Nanobody substitutions against a phasin domain-containing protein

The target is a phasin domain-containing protein from Phyllobacterium: MAIDWITTLQEQADFATQIAEDVNQTLDLPDLTPGQASRLYRTVEQGAQTFDRIIDEMEQHDLDVSLTAAAETIADVWTNLSVATANKVRVLQGLAPIEFPRSKDEA

The starting nanobody, numbered sequentially rather than by an antibody scheme: QLQLVESGGGLVQAGGSMRLSCAASGFGLILEMGWHRQAPGKQRELVAKIELFSIDYDDSVKGRFTISRDNTKNTVYLQMNSLKVEDTAVYYCAAFSVLSPDGDLYWGQGTQVTVSS

Predicted structure:
Amino acid sequence: MAIDWITTLQEQADFATQIAEDVNQTLDLPDLTPGQASRLYRTVEQGAQTFDRIIDEMEQHDLDVSLTAAAETIADVWTNLSVATANKVRVLQGLAPIEFPRSKDEA
Amino acid sequence: QLQLVESGGGLVQAGGSMRLSCAASGFGLILEMGWHRQAPGKQRELVAKIELFSIDYDDSVKGRFTISRDNTKNTVYLQMNSLKVEDTAVYYCAAFSVLSPDGDLYWGQGTQVTVSS
């Protein structure tokens, strides 16, 4: 059975977009606690790990350049969410945000 | 605030089918939704849950019950097939969000499912 990678990546992009909207709304809540922010960070990390497993499976097949580019875009969404949630935890604990390398951010 | 509204319970003959629904309305990211049940004289037990990245079933319902989610409505469904008398219980919808205090589940009021022989 062949996996339809185009459909799979479209579903992953939609999922990441929905999660990003929910995460960003949650990060803006005025009464968010450090514990709640930590839960959000862990959830984002689980999402990133789940997507990494999909990419590992895709890499076991012949890769299309366009599929690789789409996967990198989705991975950037997860990375940005990980950074945002980790820094929210730090700020709520009285720490300065951490600057992260811009290896994937070419804006 | 998170609010859970259950529907779909009632009386059904053994071997029959029933579908439960639970609609959530609330704030923040909902991490887990699912169904627990409590039969008379027994403790509440997990039946099925759907997390963002996984689905889990109690062994006694595998192959007979299916949990699914409609993300656009924040609604989960429990399709119960091949019902047995021992499935008789109050079924509770449960949800856990990133905002849950102390990591506690939010609970619905429960819906009675009665399976007659």

All structures and binding outcomes here are computational estimates, and none has been measured.

Design 1. When L29E is introduced, the predicted complex with the target is far weaker. The binder's Leu29, in CDR1, rests against target Asp22, whereas the glutamate variant cannot be placed reliably. A likely reason is that the substitution removes a hydrophobic side chain and puts a negative charge beside another one. The starting sequence remains the running best.

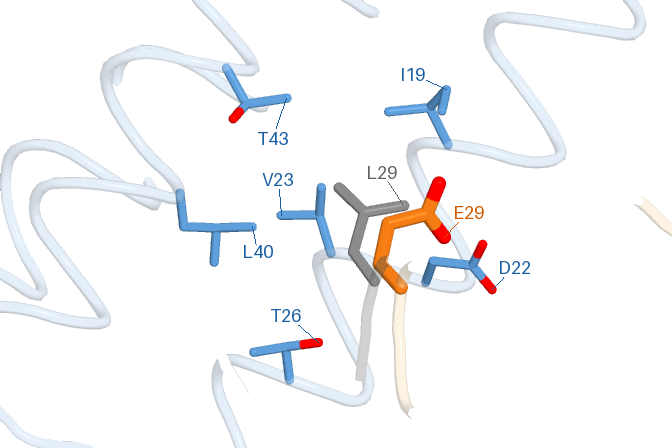
L29E laid onto the earlier design's pose, with the old side chain gray, the new one orange and target residues, including Ile19, Asp22 and Val23, blue. The close-ups each come from a single predicted structure, whose polar contacts are dashed; the discussion ignores those that don't recur across predictions.

Design 2. Incorporating S97P is predicted to boost affinity. Serine and proline at this CDR3 position both only graze target Arg39, so direct contacts don't explain the gain. Proline restricts the backbone and may help hold the neighboring binder residues 98 to 100 in a shape that suits the target. S97P is carried forward.

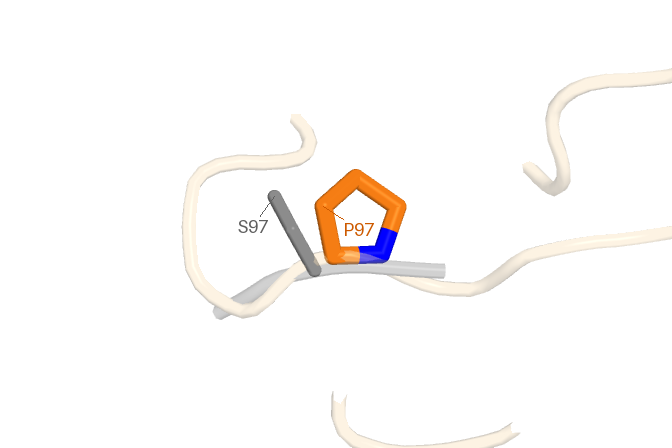
Close-up of S97P, with no target residue near enough to be drawn.

Design 3. The modelled outcome of F96E for engagement of the target is a loss. Phe96 in CDR3 lies against target Arg39, and glutamate turns that contact into a salt bridge, while binder Leu99 adds packing with target Gln36. The charge pair looks attractive, but it may not repay the cost of taking water away from two charged groups. The running best is unchanged.

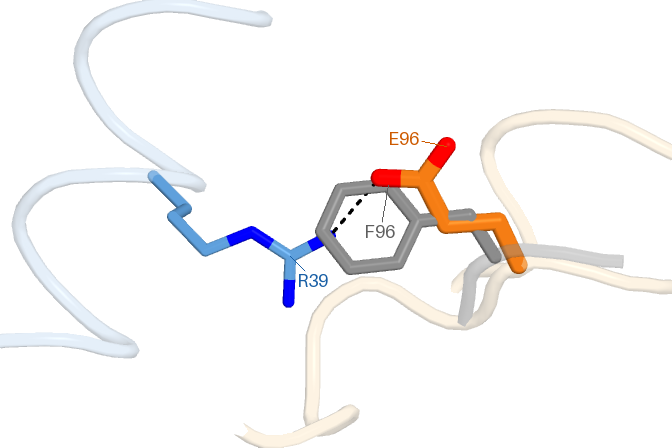
The F96E substitution beside target Arg39.

Design 4. With S100N in place, the computed complex is much weaker. Ser100 in CDR3 makes a backbone hydrogen bond with target Arg39, and the asparagine variant has no dependable binding pose. A backbone contact might seem indifferent to the side chain, but a larger one could crowd the loop or change its turn. Serine stays.

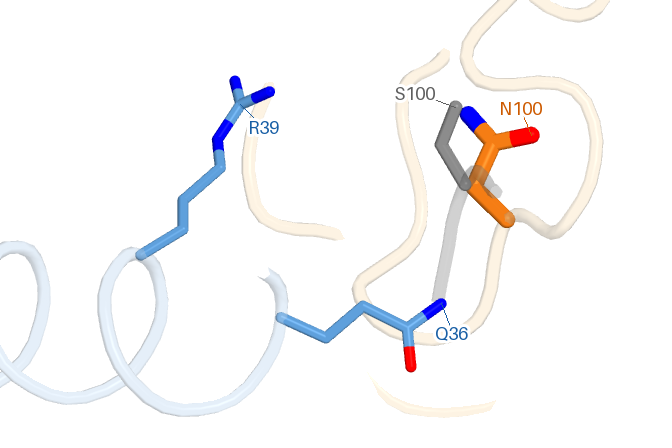
S100N shown with target Gln36 and Arg39.

Design 5. Incorporating V98Q is expected to reduce affinity sharply. Val98 in CDR3 sits against target Arg39 and Leu40 and forms a backbone hydrogen bond with the arginine. With glutamine, no convincing complex emerges. A longer, polar side chain probably fits poorly where a compact, branched one meets the target's leucine, and the substitution is dropped.

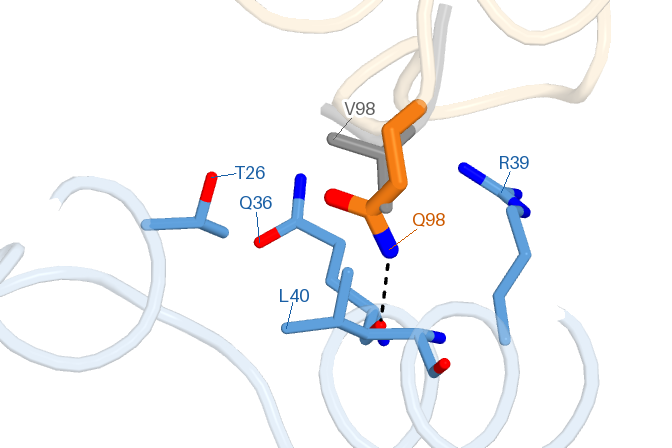
V98Q among target Thr26, Gln36, Arg39 and Leu40.

Design 6. For S100E, the predicted outcome is a large loss of engagement. Glutamate could in principle pair with target Arg39, the partner in serine's backbone hydrogen bond, yet the variant's position on the target is uncertain. As with asparagine, the extra size may be the trouble, and a complementary charge does not rescue it. The running best keeps Ser100.

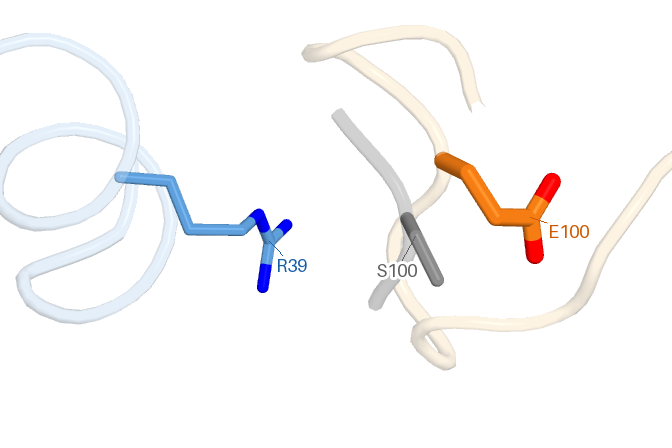
S100E next to target Arg39.

Design 7. When L52K is introduced, the modelled complex is far weaker. In the running best, Leu52 of CDR2 leans on Thr43 in a target helix, while the lysine variant finds no well-defined pose. Target Phe15 and Ile19 are also nearby, so a long, charged side chain plausibly ends up in surroundings too hydrophobic for it. Leucine is retained.

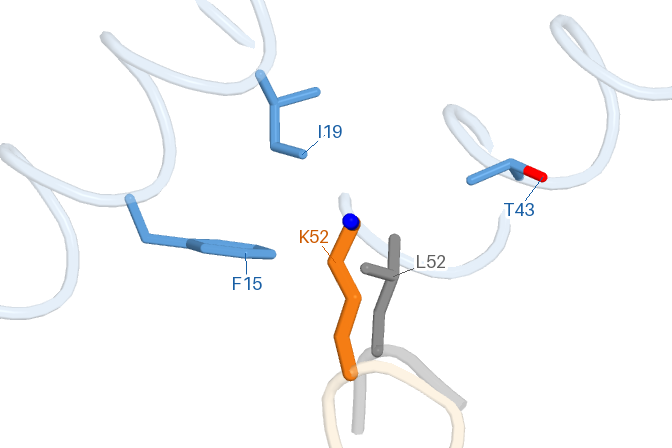
L52K laid onto the earlier design's pose, with target Phe15, Ile19 and Thr43.

Design 8. Incorporating L29F boosts the predicted affinity. The binder's leucine contacts target Asp22, and phenylalanine keeps that contact while reaching target Ile19 and Leu40 as well. The larger ring appears to cover more of the nonpolar helical surface, without the charge that glutamate brings to this position. L29F joins S97P in the running best.

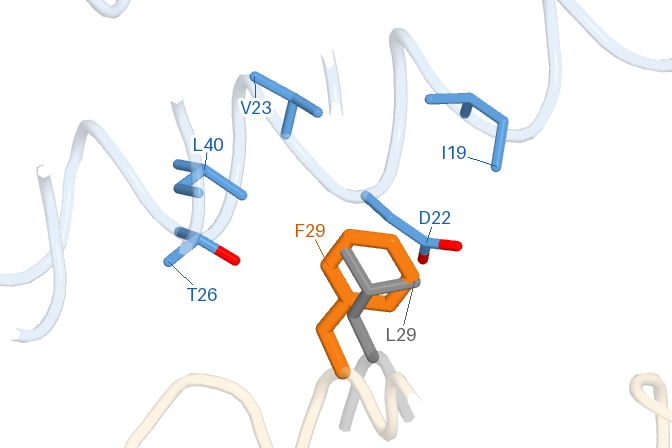
L29F with target Ile19, Asp22, Val23, Thr26 and Leu40.

Design 9. The computed outcome of F53T is essentially no change in engagement. Phe53 in CDR2 contacts target Phe15, Gln46, Gly47 and Trp78. Threonine keeps Phe15, both touches and hydrogen bonds to target Thr50, and makes a backbone hydrogen bond with Gln46. Binder Glu51 also picks up Gln46 and binder Leu52 meets target Thr43, while binder Val98 loses its packing with target Arg39. The polar gains seem to offset the lost aromatic surface, and the running best stays as it is.

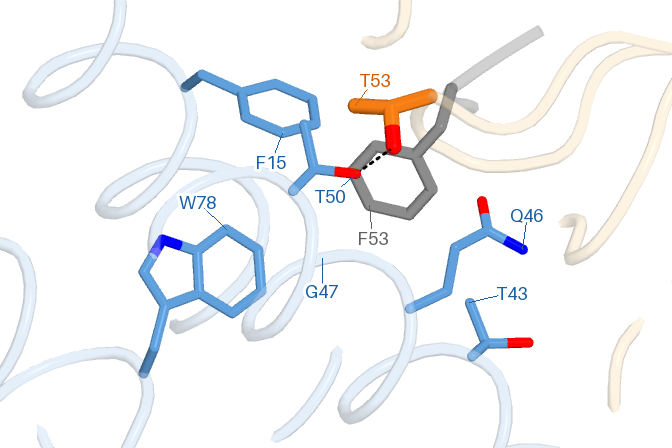
F53T with nearby target residues, including Phe15, Gln46, Thr50 and Trp78.

Design 10. With L52N, the predicted complex is about as tight as before. Binder Leu52 now rests on target Ile19, and asparagine does the same, although binder Val98 again gives up its packing with target Arg39. Position 52 evidently tolerates a neutral polar residue of similar size, which suggests that lysine's problem is its charge or length. The substitution is not kept.

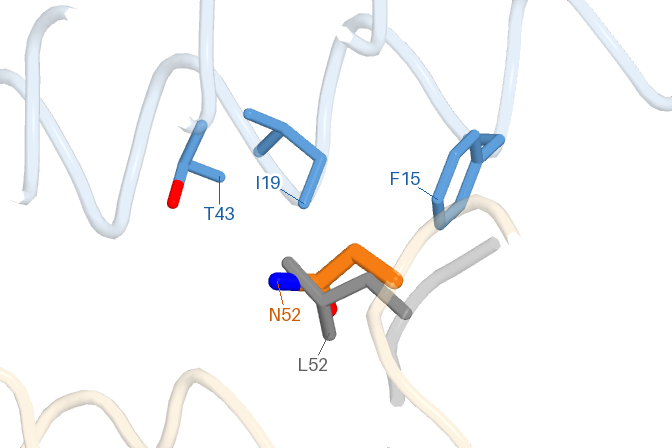
L52N near target Phe15, Ile19 and Thr43.

Design 11. Incorporating S100Q is predicted to reduce affinity greatly. Where serine gives a backbone hydrogen bond with target Arg39, glutamine leaves no trustworthy pose to inspect. Neutral asparagine and glutamine both fare badly, as glutamate does, so charge alone cannot be the explanation. A need for serine's small size, or for its hydroxyl, would fit all three, and Ser100 remains.

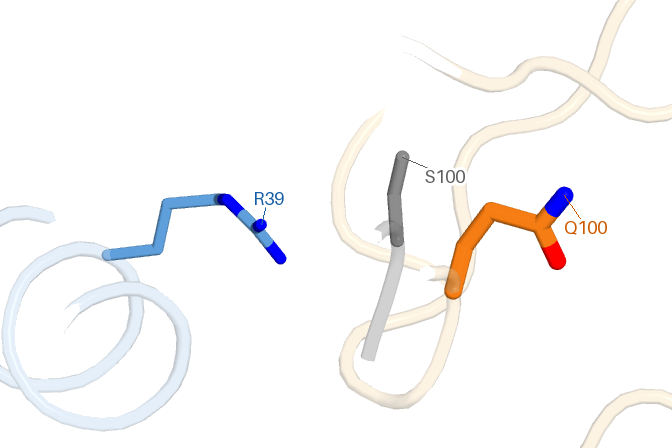
S100Q alongside target Arg39.

Design 12. The expected outcome of L99Y for target engagement is a heavy loss. Leu99 in CDR3 touches Gln36 and the loop residue Leu29 of the target, and makes a backbone hydrogen bond with Gln36. The tyrosine variant cannot be positioned with confidence. Its long, rigid ring may be too bulky for this spot, and the running best keeps leucine.

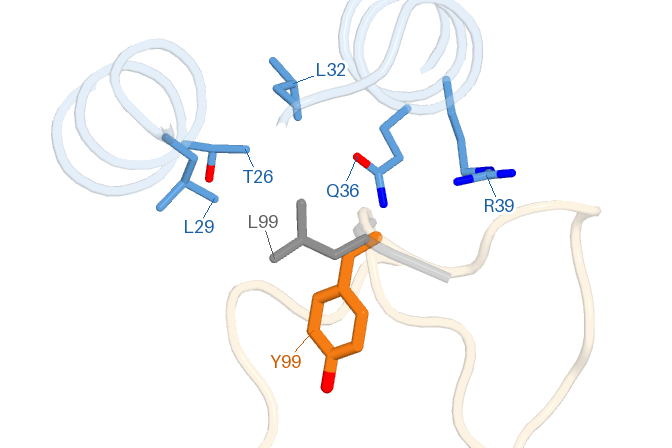
L99Y with target Thr26, Leu29, Leu32, Gln36 and Arg39.

Design 13. When F53I is introduced, the modelled complex is tighter. Isoleucine retains target Phe15, Gly47 and Trp78, and exchanges Gln46 for Thr50 and Phe51. The rest of the interface shifts too: binder Phe29 moves from target Leu40 to Val23, binder Leu31 takes up Leu40, and binder Glu51 hydrogen bonds to Gln46, while binder Val98 lets go of target Arg39. A branched aliphatic side chain may settle better than a flat ring into the space over Gly47. F53I is carried forward.

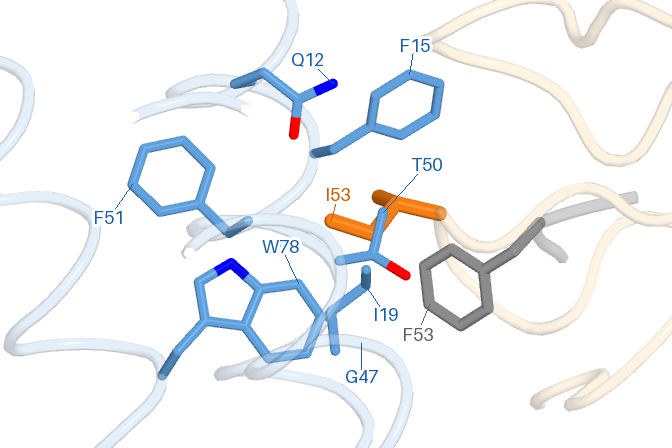
F53I with surrounding target residues, including Phe15, Gly47, Thr50, Phe51 and Trp78.

Design 14. Incorporating F96L raises the computed affinity. The binder's phenylalanine lies against target Arg39, whereas leucine makes no persistent contact with the target, so the contacts don't account for the improvement. Taken with the glutamate result, it may be that a moderately sized nonpolar residue supports CDR3 best. F96L enters the running best.

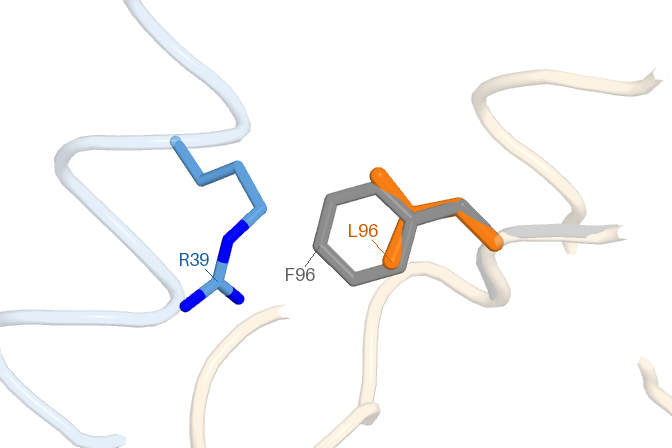
F96L shown with target Arg39.

Design 15. For I53F, the predicted outcome is a large loss of engagement. The restored phenylalanine still touches target Phe15, Gly47, Thr50 and Trp78, but misses Phe51. Binder Phe29, Leu31 and Leu52 also lose target Val23, Leu40 and Val44, respectively, although binder Val98 regains its backbone hydrogen bond with target Arg39. The ring seems to disturb hydrophobic packing well beyond its own position, so Ile53 stays.

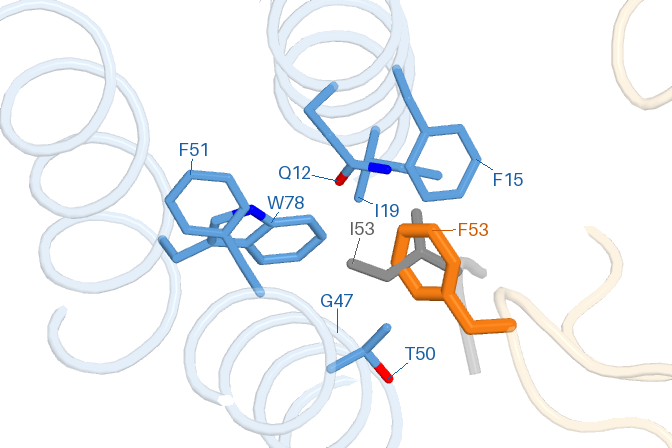
I53F amid target residues that include Phe15, Gly47, Thr50, Phe51 and Trp78.

Design 16. When E51Q is introduced, the computed complex is hardly different in strength. Glu51 in CDR2 hydrogen bonds to target Gln46, while glutamine contacts and hydrogen bonds to target Thr43 instead. One polar interaction apparently stands in for the other, which suggests that the negative charge is dispensable. The running best retains Glu51.

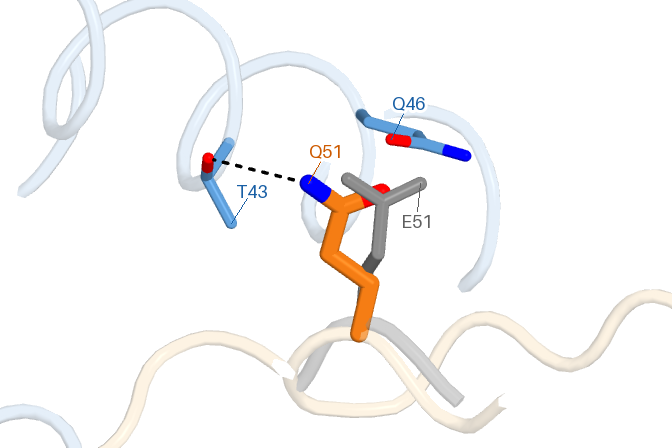
E51Q with target Thr43 and Gln46.

Design 17. Incorporating F29L is not expected to alter affinity appreciably. Both side chains contact target Asp22 and Val23 here, and binder Leu52 gains a contact with target Phe15. Phenylalanine's advantage in design 8 therefore seems to depend on the rest of the binder, perhaps because the ring no longer reaches target Ile19 and Leu40. Phe29 stays in the running best.

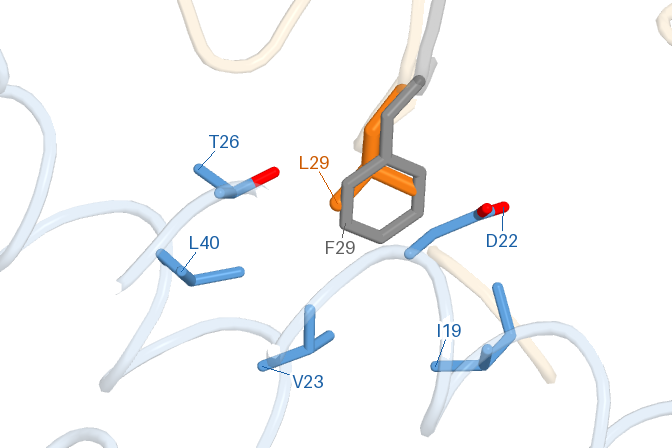
F29L near target Ile19, Asp22, Val23, Thr26 and Leu40.

Design 18. The modelled outcome of L99S for engagement is little or no change. Serine keeps the backbone hydrogen bond with target Gln36 but loses the contact with target Leu29. Binder Pro101 gains a backbone hydrogen bond with target Arg39, while binder Leu31 and Val98 part from target Thr43 and Leu40, respectively. Set beside the tyrosine result, this suggests that position 99 can shrink more easily than it can grow. The substitution is not adopted.

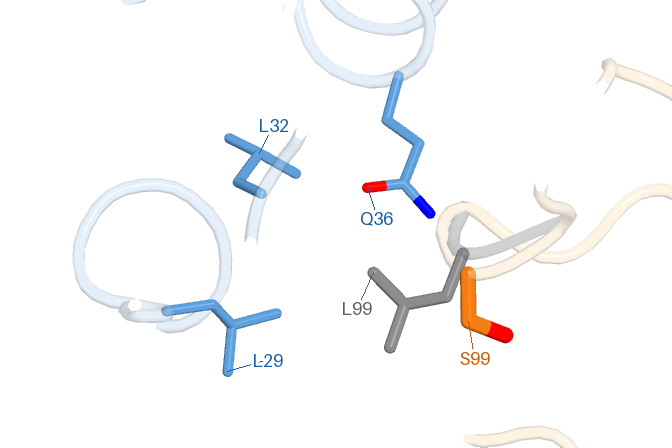
L99S with target Leu29, Leu32 and Gln36.

The best overall is design 14, which carries L29F/F53I/F96L/S97P and is predicted to bind far better than the starting nanobody, with a confidently modelled interface.

Its sequence: QLQLVESGGGLVQAGGSMRLSCAASGFGFILEMGWHRQAPGKQRELVAKIELISIDYDDSVKGRFTISRDNTKNTVYLQMNSLKVEDTAVYYCAALPVLSPDGDLYWGQGTQVTVSS

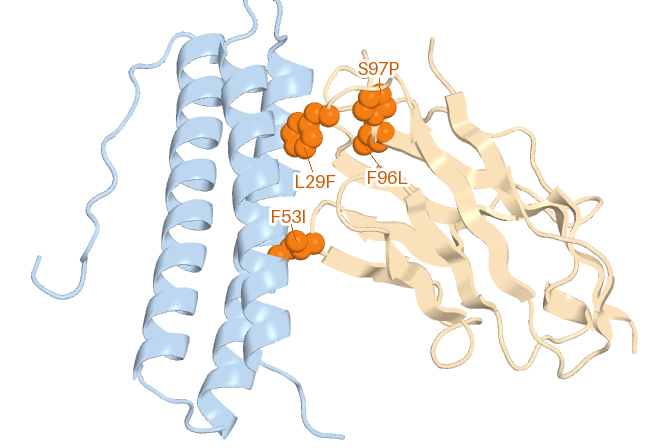
The whole final complex, with the target pale blue, the binder pale orange and the side chains that differ from the start as orange spheres.

So what does this target want from a binder? The predictions favor closely fitted hydrophobic side chains along its helices. The clearest preference in CDR2 is for isoleucine at 53, against target Phe15, Gly47, Thr50, Phe51 and Trp78, with phenylalanine and threonine less favorable. Binder Leu52 covers target Ile19, Thr43, Val44 and Trp78, and in earlier backgrounds that position accepts asparagine but not lysine. Around them, binder Glu51 and Ser54 hydrogen bond to target Gln46 and Thr50, respectively, with glutamine serving about as well at 51, and framework residues Arg69 and Asn71 touch target Phe15.

In CDR1, the predictions favor a hydrophobic residue at 29, where phenylalanine and leucine are comparable in the final background, and disfavor glutamate so close to target Asp22. Binder Leu31 lies across target Arg39, Leu40 and Thr43, though no substitution tests its importance.

In CDR3, they favor leucine at 96 and proline at 97, possibly for loop shape, since neither has much contact with the target. They also favor valine at 98, against target Thr26 and Leu40, followed by leucine or serine at 99 and serine at 100, which make backbone hydrogen bonds with target Gln36 and Arg39. The choices to avoid, by these predictions, are glutamine at 98, tyrosine at 99, either amide at 100, and glutamate at 96 or 100, however inviting the target's nearby arginine looks.